Scientist: The target is a putative 2'-deoxynucleoside 5'-phosphate N-hydrolase 1 from Methanosarcina mazei. Its site is a largely helical surface mixing charged, aromatic and aliphatic side chains.

The target sequence is MYSKESCERCEEMEKIIPSGQGKKSIFLSGSIRGGRQLLETYRFIYDALEEAGAEVLSWHVADPELEKTESKMTEQEIYARDLGLLEKSDALIAEVTVPSTGVGYEICRALVRKIPVLCLHMPDVAVSSMVLGNPDTLMEVRSYPDKEALKEIIIDFIRAL

The starting minibinder, 63 residues long, is QKKSELFKGKILDMEDIAALYALLFSEEELEEMAKKARGKSRRRNYERFLRQAIKENKKKKKQ

Predicted starting complex, target first:
């Protein structure tokens, strides 16, 4: 006999994000040019978003072969792709543990376009004051001490969309 | 209507982005990328996007 809580949670997911319909599109942003230190974390976030019923439009952020793909692209083509995907997204989720000019730019563009932004970081790291001090009410900043907390934050964010 | 406006960060829909990939990569390259996206990385939305880019590549060859 499975638990009642498991059954209720499945029903809540279906009510908020019906299978195959009304999917929220998320731009997942994270440091690429500053290194790939958090690739495993980006892949975890990607998987958690799909489990929550969302679609990740920036599929390339979690791609271990991203550098190969981008080596065949000009800077202008990379920009056009990323901004095109961001423009189609319902929200931005940014991992800001590792400083990145690109992530900062994408956060700003999302806020200017009035879409929700969730900034995520590991505890005990120096996060930019442009993130921590940003007064925009569309911006939420959360520290995640472990993967269980990270997944819960992501699910709650998607449910609130 | 100038082509330069398409690259100024204006809104590109998924067909436009797929068309960009169709210009950048050969059909052979796109097929390889799609196989990898289906396989170990399990990025089904990426595979779907790459299949659209392959379709865009084929349209341009017939025109």
């Amino acid at each position: 006999m499975y638990s009642k809580e498991s059954c209720e949670r499945c029903e809540e997911m279906e009510k908020i994000i019906p299978s195959g319909q009304g999917k929220k599109s998320i731009f997942l942003s994270g440091s690429i040019r500053g290194g790939r230190q958090l690739l495993e974390t980006y892949r975890f976030i990607y998987d958690a978003l799909e489990e929550a019923g969302a679609e990740v439009l920036s599929w390339h952020v979690a791609d271990p072969e991203l550098e190969k793909t981008e080596s065949k692209m000009t800077e202008q083509e990379i920009y056009a792709r990323d901004l095109g995907l961001l423009e189609k997204s319902d929200a931005l989720i940014a991992e800001v543990t590792v400083p990145s000019t690109g992530v900062g730019y994408e956060i700003c563009r999302a806020l200017v376009r009035k879409i929700p932004v969730l900034c995520l970081h590991m505890p005990d790291v120096a996060v930019s004051s442009m993130v921590l001090g940003n007064p925009d009410t569309l911006m939420e900043v959360r520290s995640y001490p472990d993967k269980e907390a990270l997944k819960e934050i992501i699910i709650d964010f998607i449910r609130a969309l | 209507q100038k082509k330069s406006e398409l690259f100024k960060g204006k809104i590109l829909d998924m067909e436009d982005i797929a068309a960009l990939y169709a210009l950048l990569f050969s059909e052979e390259e796109l097929e390889e990328m799609a196989k990898k996206a289906r396989g170990k990385s399990r990025r089904r939305n990426y595979e779907r996007f790459l299949r659209q880019a392959i379709k865009e590549n084929k349209k341009k060859k017939k025109q």

Colleague: All the structures and effects here come from computation, with nothing measured experimentally. The starting design has no reliable placement on the target, so its contacts are unknown.

Scientist: The first candidate is p.Leu24Tyr, in the binder's second helix. What happens?

Colleague: Predicted binding stays just as poor. Tyrosine adds an aromatic ring and a hydroxyl, but no dependable pose emerges, and the start remains the running best.

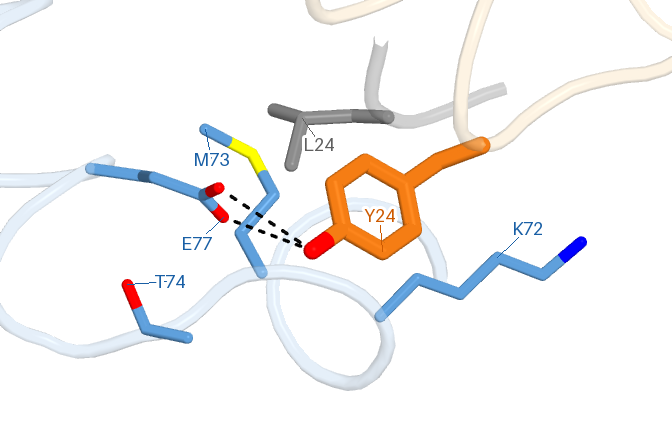
Binder p.Leu24Tyr, with the old side chain gray, the new one orange, and target Lys72, Met73, Thr74 and Glu77 blue. In every panel, a dashed line is a polar contact in that particular model; the text follows the consensus of the predictions, so the two can differ.

Scientist: What about p.Asp13Asn in a loop with p.Glu29Asp in the third helix, where neither old residue has a known partner?

Colleague: The prediction is equally poor. Removing one negative charge and shortening another acidic side chain leaves the placement unresolved, and neither replacement is kept.

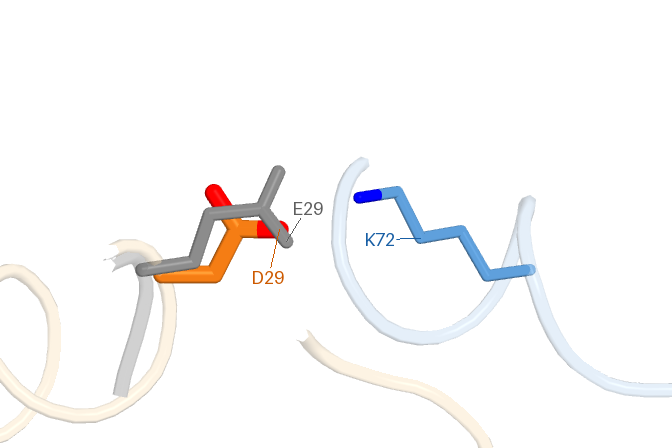
Binder p.Glu29Asp with target Lys72, the old binder overlaid on the new pose.

Scientist: And p.Ile11Leu, at a loop position whose contacts are also unknown?

Colleague: That gives a slight predicted gain and becomes the running best. Leucine moves the side chain's branch away from the backbone, which might suit the loop, but the pose is still too uncertain for contacts to explain it.

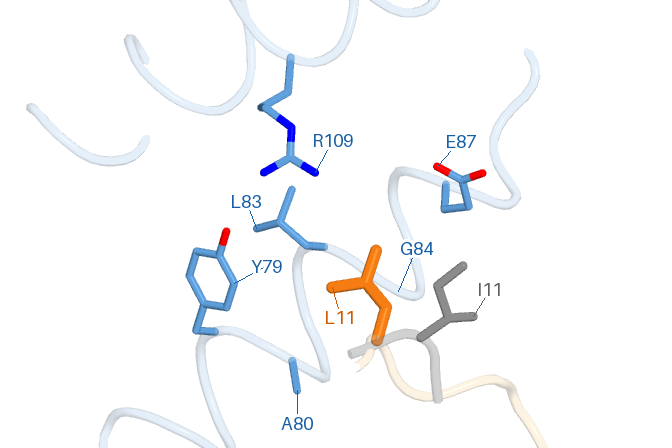
Binder p.Ile11Leu, old overlaid on new, with target Tyr79, Ala80, Leu83 and Gly84.

Scientist: With Leu11 carried forward, what do p.Ile17Ala in the second helix and p.Tyr46Met in the fourth do?

Colleague: No residue in this running best has trustworthy contacts, these included. Predicted affinity falls, and the pose stays unresolved. Both replacements shrink a side chain and could cost packing, but I can't separate their effects.

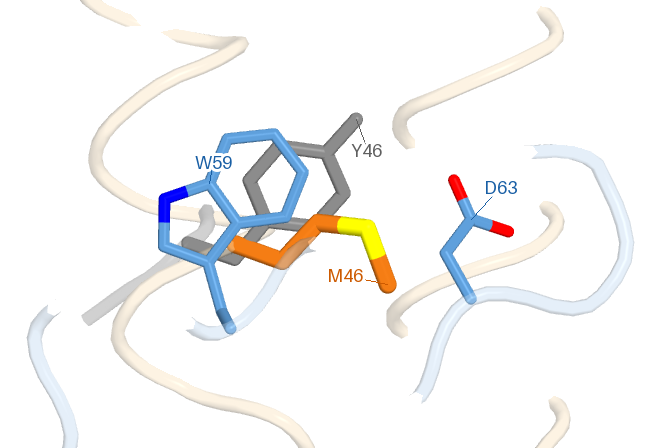
Binder p.Tyr46Met with target Trp59 and Asp63.

Scientist: How about p.Met14Leu and p.Ile54Lys, also in the second and fourth helices?

Colleague: The predicted effect is about neutral, so neither is kept. There is now a readable pose, in which binder Leu14 rests against target Lys88, plausibly along its hydrocarbon stem, while binder Lys54 finds no consistent partner. A defined pose need not mean better predicted binding.

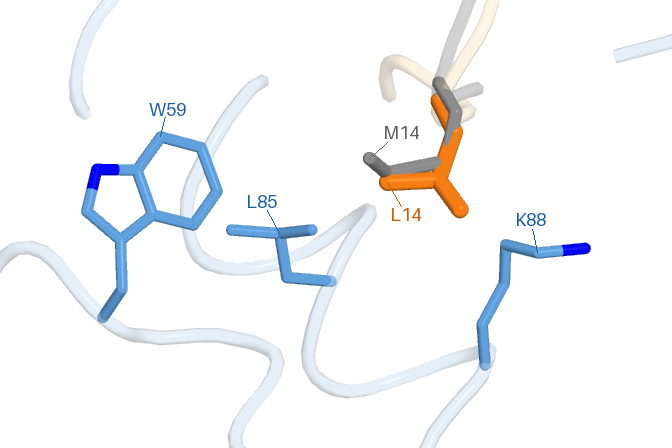
Binder p.Met14Leu with target Trp59, Leu85 and Lys88.

Scientist: Another candidate combines p.Phe25Met in a loop with p.Lys40Ser, p.Ser41Tyr and p.Asn45Gln in the fourth helix, all without established contacts beforehand. How does it fare?

Colleague: Predicted affinity hardly moves. Binder Met25 grazes target Thr69 and Lys72, binder Ser40 has no lasting contact, and binder Tyr41 lies against target Arg43 and Pro64. Binder Gln45 meets target Glu50 and Glu55 and hydrogen-bonds to the backbone of target Ala54 and Val56. An amide suits exposed backbone, yet the combination brings no net advantage and is dropped.

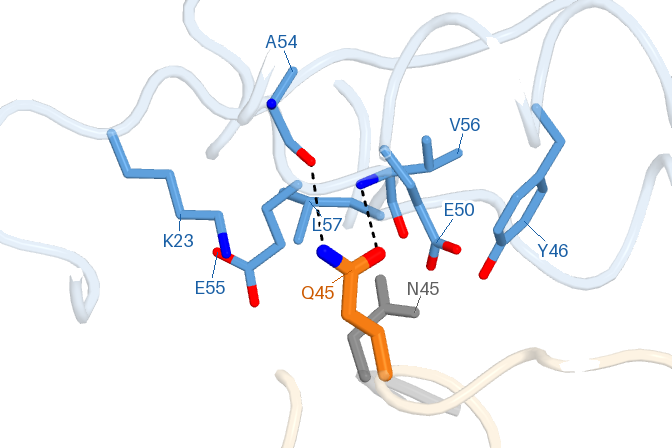
Binder p.Asn45Gln with target Glu50, Ala54, Glu55 and Val56.

Scientist: What does p.Tyr46Met do alone?

Colleague: Predicted binding is essentially unchanged, the placement remains uncertain, and the running best stands. This suggests that the earlier loss involves p.Ile17Ala, by itself or in combination with the methionine.

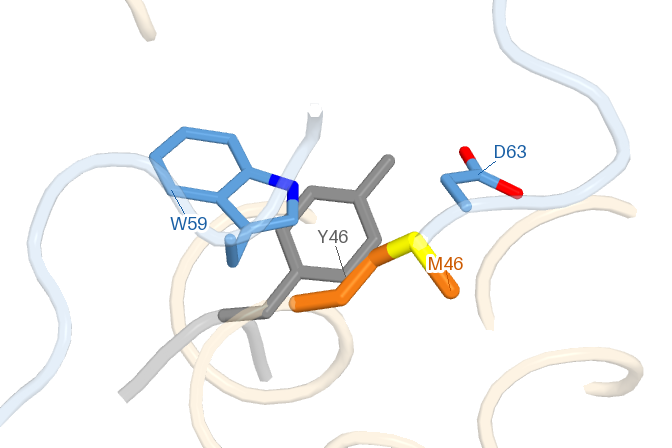
The single binder replacement p.Tyr46Met with target Trp59 and Asp63.

Scientist: And p.Phe25Glu in the loop with p.Arg44Trp in the fourth helix?

Colleague: The pair is predicted to impair binding. It exchanges an aromatic ring for a charge at one position and does the reverse at the other. Without a credible pose before or after, the cause stays open.

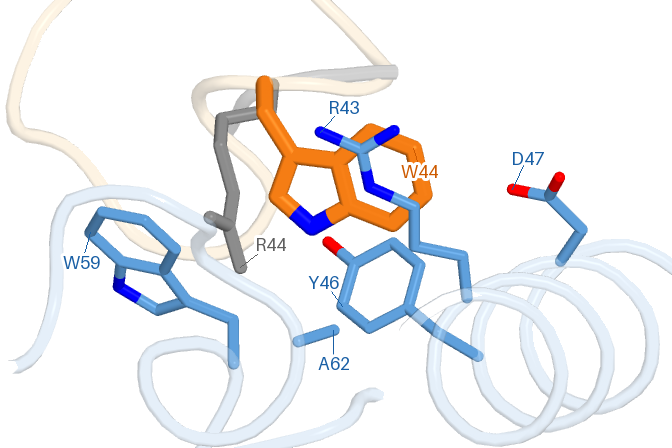
Binder p.Arg44Trp, old overlaid on new, with target Arg43, Tyr46, Asp47 and Trp59.

Scientist: Suppose the second helix takes p.Leu20Val and p.Leu24Phe, while the fourth takes p.Arg43Tyr and p.Phe49Leu?

Colleague: The predicted effect is negative. Reshaping several hydrophobic side chains might disturb how the helices fit together, but there are no reliable contacts to support that or to single out one replacement.

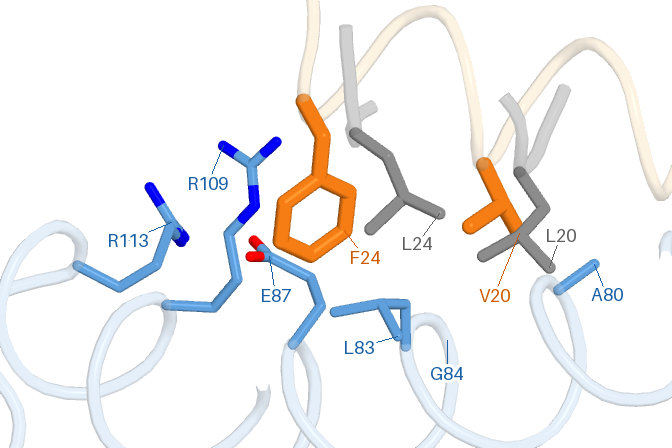
Binder p.Leu24Phe and p.Leu20Val, old overlaid on new, with target Ala80, Leu83, Gly84 and Glu87.

Scientist: What comes of p.Lys36Tyr, in the third helix?

Colleague: Predicted affinity stays about level. Trading a flexible, positive side chain for an aromatic one doesn't settle the pose, and the binder keeps Lys36.

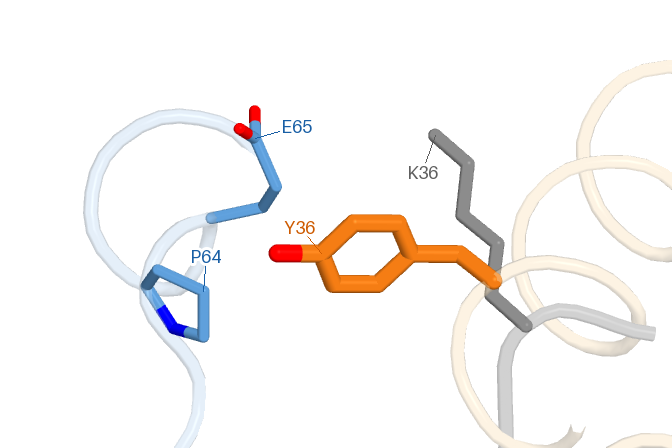
Binder p.Lys36Tyr with target Pro64 and Glu65.

Scientist: And p.Phe7Leu in the first helix together with p.Asn45Gln?

Colleague: There is no appreciable predicted change, and neither is retained. The placement is uncertain here, so glutamine at binder position 45 doesn't guarantee the backbone hydrogen bonds it makes in the earlier combination.

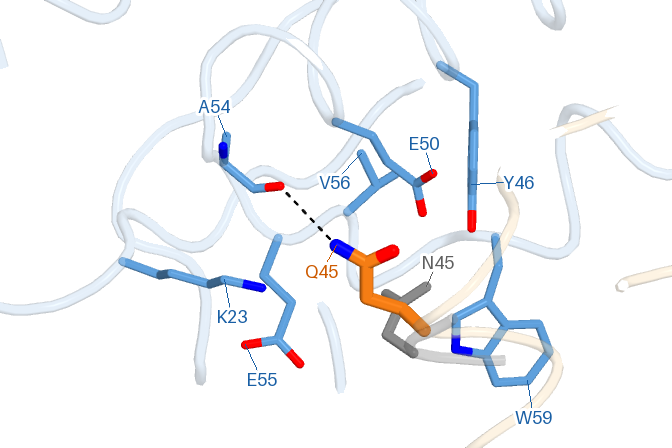
Binder p.Asn45Gln with target Tyr46, Glu50, Glu55 and Val56.

Scientist: What about p.Leu12Asn in a loop, p.Ile17Phe and p.Tyr21Asp in the second helix, and p.Arg44Met in the fourth?

Colleague: That is a predicted loss, again without a dependable pose. Putting small polar groups at binder positions 12 and 21 may remove useful packing surface, though any of the four replacements could contribute.

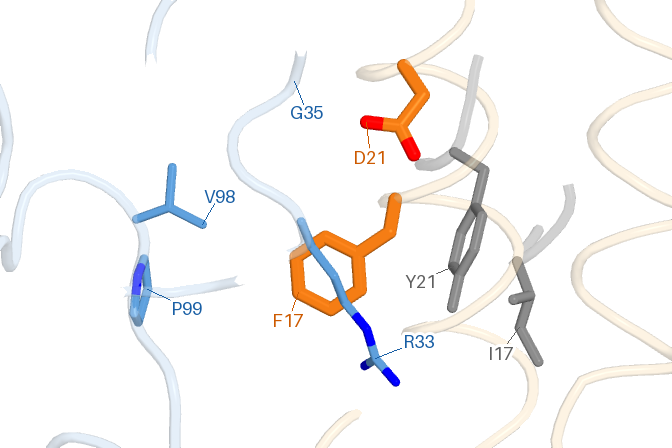
Binder p.Ile17Phe and p.Tyr21Asp, old overlaid on new, with target Arg33, Gly35, Val98 and Pro99.

Scientist: The running best still carries only p.Ile11Leu, with its contacts undefined. What happens on adding p.Lys8Ala in a loop, plus p.Met14Ser, p.Asn45Ser and p.Tyr46Met?

Colleague: Predicted affinity rises, and all four enter the running best. Binder Ser45 sits against target Tyr46 and Val56. Its backbone hydrogen-bonds to target Tyr46 and Glu50, and its hydroxyl to that glutamate and the backbone of target Val56. Binder Met46 lies on target Trp59 and makes a backbone hydrogen bond to target Tyr46. Binder Ala8 and Ser14 have no persistent partners.

A small hydroxyl among polar groups and a pliable methionine on an aromatic ring could anchor the fourth helix. Still, methionine alone is about neutral, so the credit belongs to the combination.

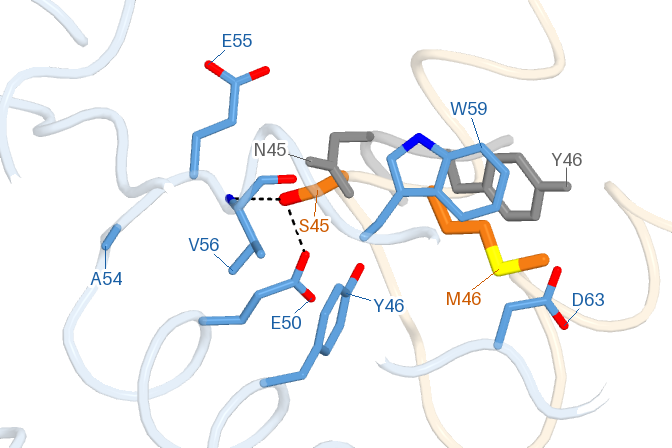
Binder p.Asn45Ser and p.Tyr46Met with target Tyr46, Glu50, Val56 and Trp59.

Scientist: Next come p.Arg42Glu and p.Ser45Asn, both in the fourth helix. Binder Arg42 only brushes target Glu50, while binder Ser45 holds that hydrogen-bond network. What is the outcome?

Colleague: A large predicted gain, making this the running best. The pose shifts, and binder Glu42 and the restored Asn45 both press against target Trp59. Binder Glu42 and Arg38 make backbone hydrogen bonds to target Tyr46. Binder Arg43 loses its packing with target Tyr46 and its salt bridge to target Asp47, but also leaves the like-charged target Arg43.

Gathering the helix around the tryptophan may explain the gain, though neither replacement is isolated. It comes despite two possible repulsions: binder Glu42 is near target Asp63, and binder Arg38 touches target Arg43.

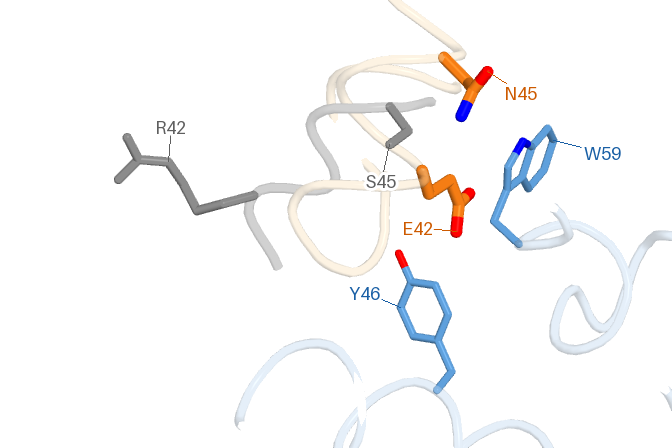
Binder p.Ser45Asn and p.Arg42Glu, old overlaid on new, with target Tyr46 and Trp59.

Scientist: From there, how do p.Ser4Asn and p.Phe49Val fare? Binder Ser4, in the first helix, hydrogen-bonds to target Glu77, and binder Phe49 leans on target Trp59.

Colleague: Predicted affinity falls sharply, so both are discarded. Binder Asn4 has no stable contact, while binder Val49 still reaches the tryptophan. In a shifted pose, binder Tyr21 loses target Trp59, and binder Leu24 loses target Lys72 and Met73.

New contacts don't compensate: binder Leu6 touches target Glu77, binder Lys36 forms a salt bridge with target Glu65, and binder Ser41 hydrogen-bonds to target Arg43. Valine probably covers the tryptophan less well than phenylalanine, but the missing serine hydrogen bond may matter too.

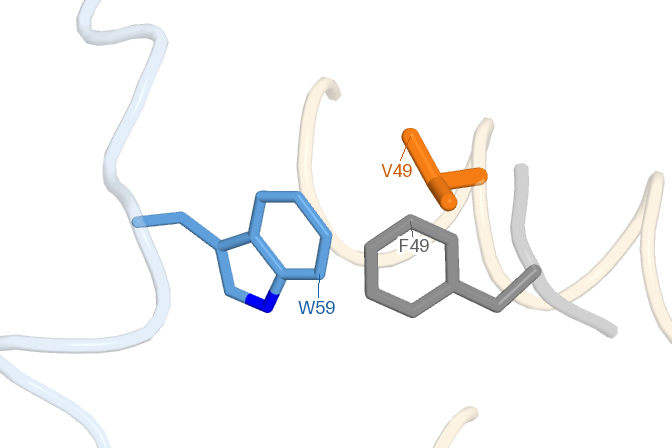
Binder p.Phe49Val, old overlaid on new, with target Trp59.

Scientist: What about p.Ala19Glu with p.Asn45Ser? Binder Ala19, in the second helix, has no regular target partner, and binder Asn45 touches target Trp59.

Colleague: The predicted effect is strongly negative, and the running best stands. The pose becomes unreliable, so no new contacts can be assigned. Serine belongs to an earlier gain alongside binder Arg42, but may suit the arrangement with Glu42 less well. The new charge at binder position 19 could also be disruptive.

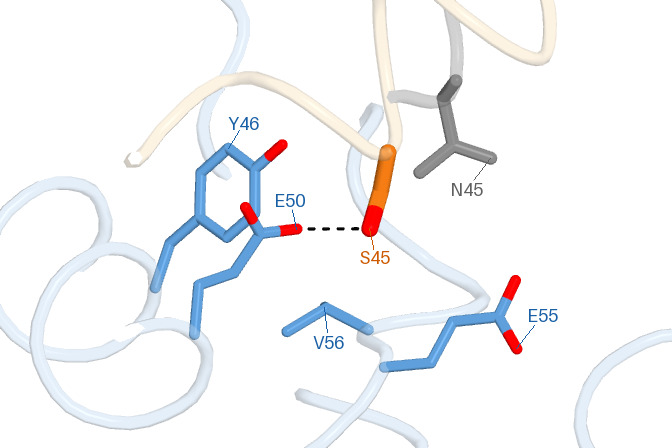
Binder p.Asn45Ser, old overlaid on new, with target Tyr46, Glu50, Glu55 and Val56.

Scientist: And p.Ala22Gly with p.Asn45Ser? That second-helix alanine likewise lacks a consistent target contact, and the asparagine again starts against target Trp59.

Colleague: This pair is predicted to impair binding severely and is not kept. The defined pose disappears here too. The shared serine is a reasonable suspect, but glycine can destabilize a helix, and neither candidate isolates position 45.

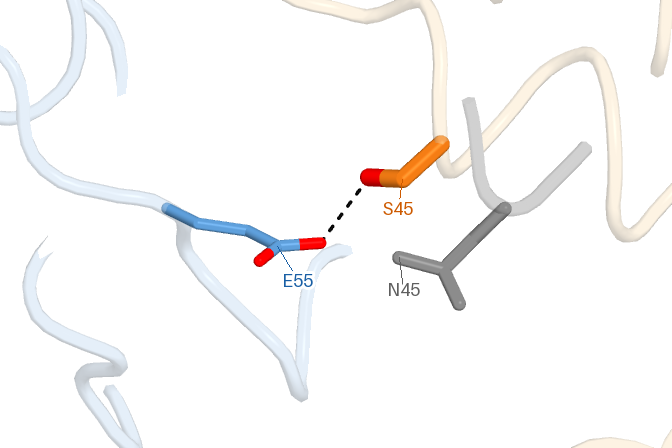
Binder p.Asn45Ser, old overlaid on new, with target Glu55.

Scientist: Which design is best overall?

Colleague: The one carrying p.Lys8Ala, p.Ile11Leu, p.Met14Ser, p.Arg42Glu and p.Tyr46Met, with its original Asn45 restored. It shows a large predicted gain over the start, with moderate confidence in the modelled interface.

Its sequence is QKKSELFAGKLLDSEDIAALYALLFSEEELEEMAKKARGKSERRNMERFLRQAIKENKKKKKQ

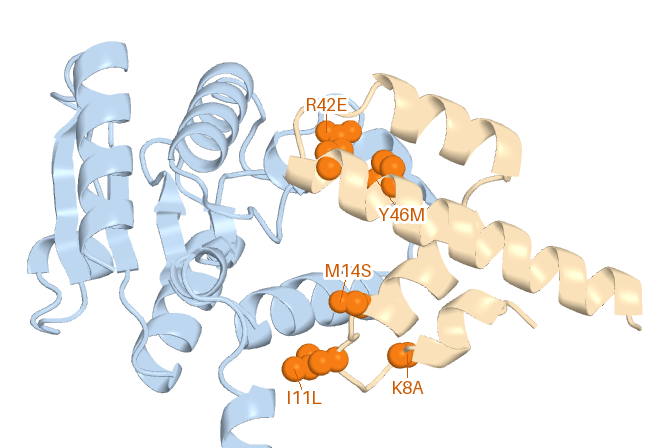
The whole final complex, with the target pale blue, the binder pale orange, and side chains that differ from the start as orange spheres.

Scientist: So what does this target want from a binder?

Colleague: The predictions favor surrounding target Trp59, here with the binder's aromatic Tyr21 and Phe49, flexible Met46, and polar Glu42 and Asn45. They also favor hydrophobic side chains along the neighbouring surface. Binder Leu11, Leu12 and Ile17 together cover target Ala80, Arg81, Leu83, Gly84 and Leu85, while binder Leu20, Leu24 and Phe25 cover target Thr69, Lys72, Met73 and Glu77.

Hydroxyls and positive charges complete the modelled interface. Binder Ser4, Ser14, Tyr21 and Ser41 hydrogen-bond to target Glu77, Lys88, Arg81 and Glu50, respectively, and binder Arg38 and Arg44 form salt bridges with target Asp47 and Glu55.

Most of the evidence comes from combined replacements, so individual roles are inferred. Within that limit, the predictions favor keeping the binder's Ala19 and Ala22, and they argue against shrinking its Ile17 or Phe49, making its positions 21 or 25 acidic, or putting serine at its position 45 once Glu42 is present.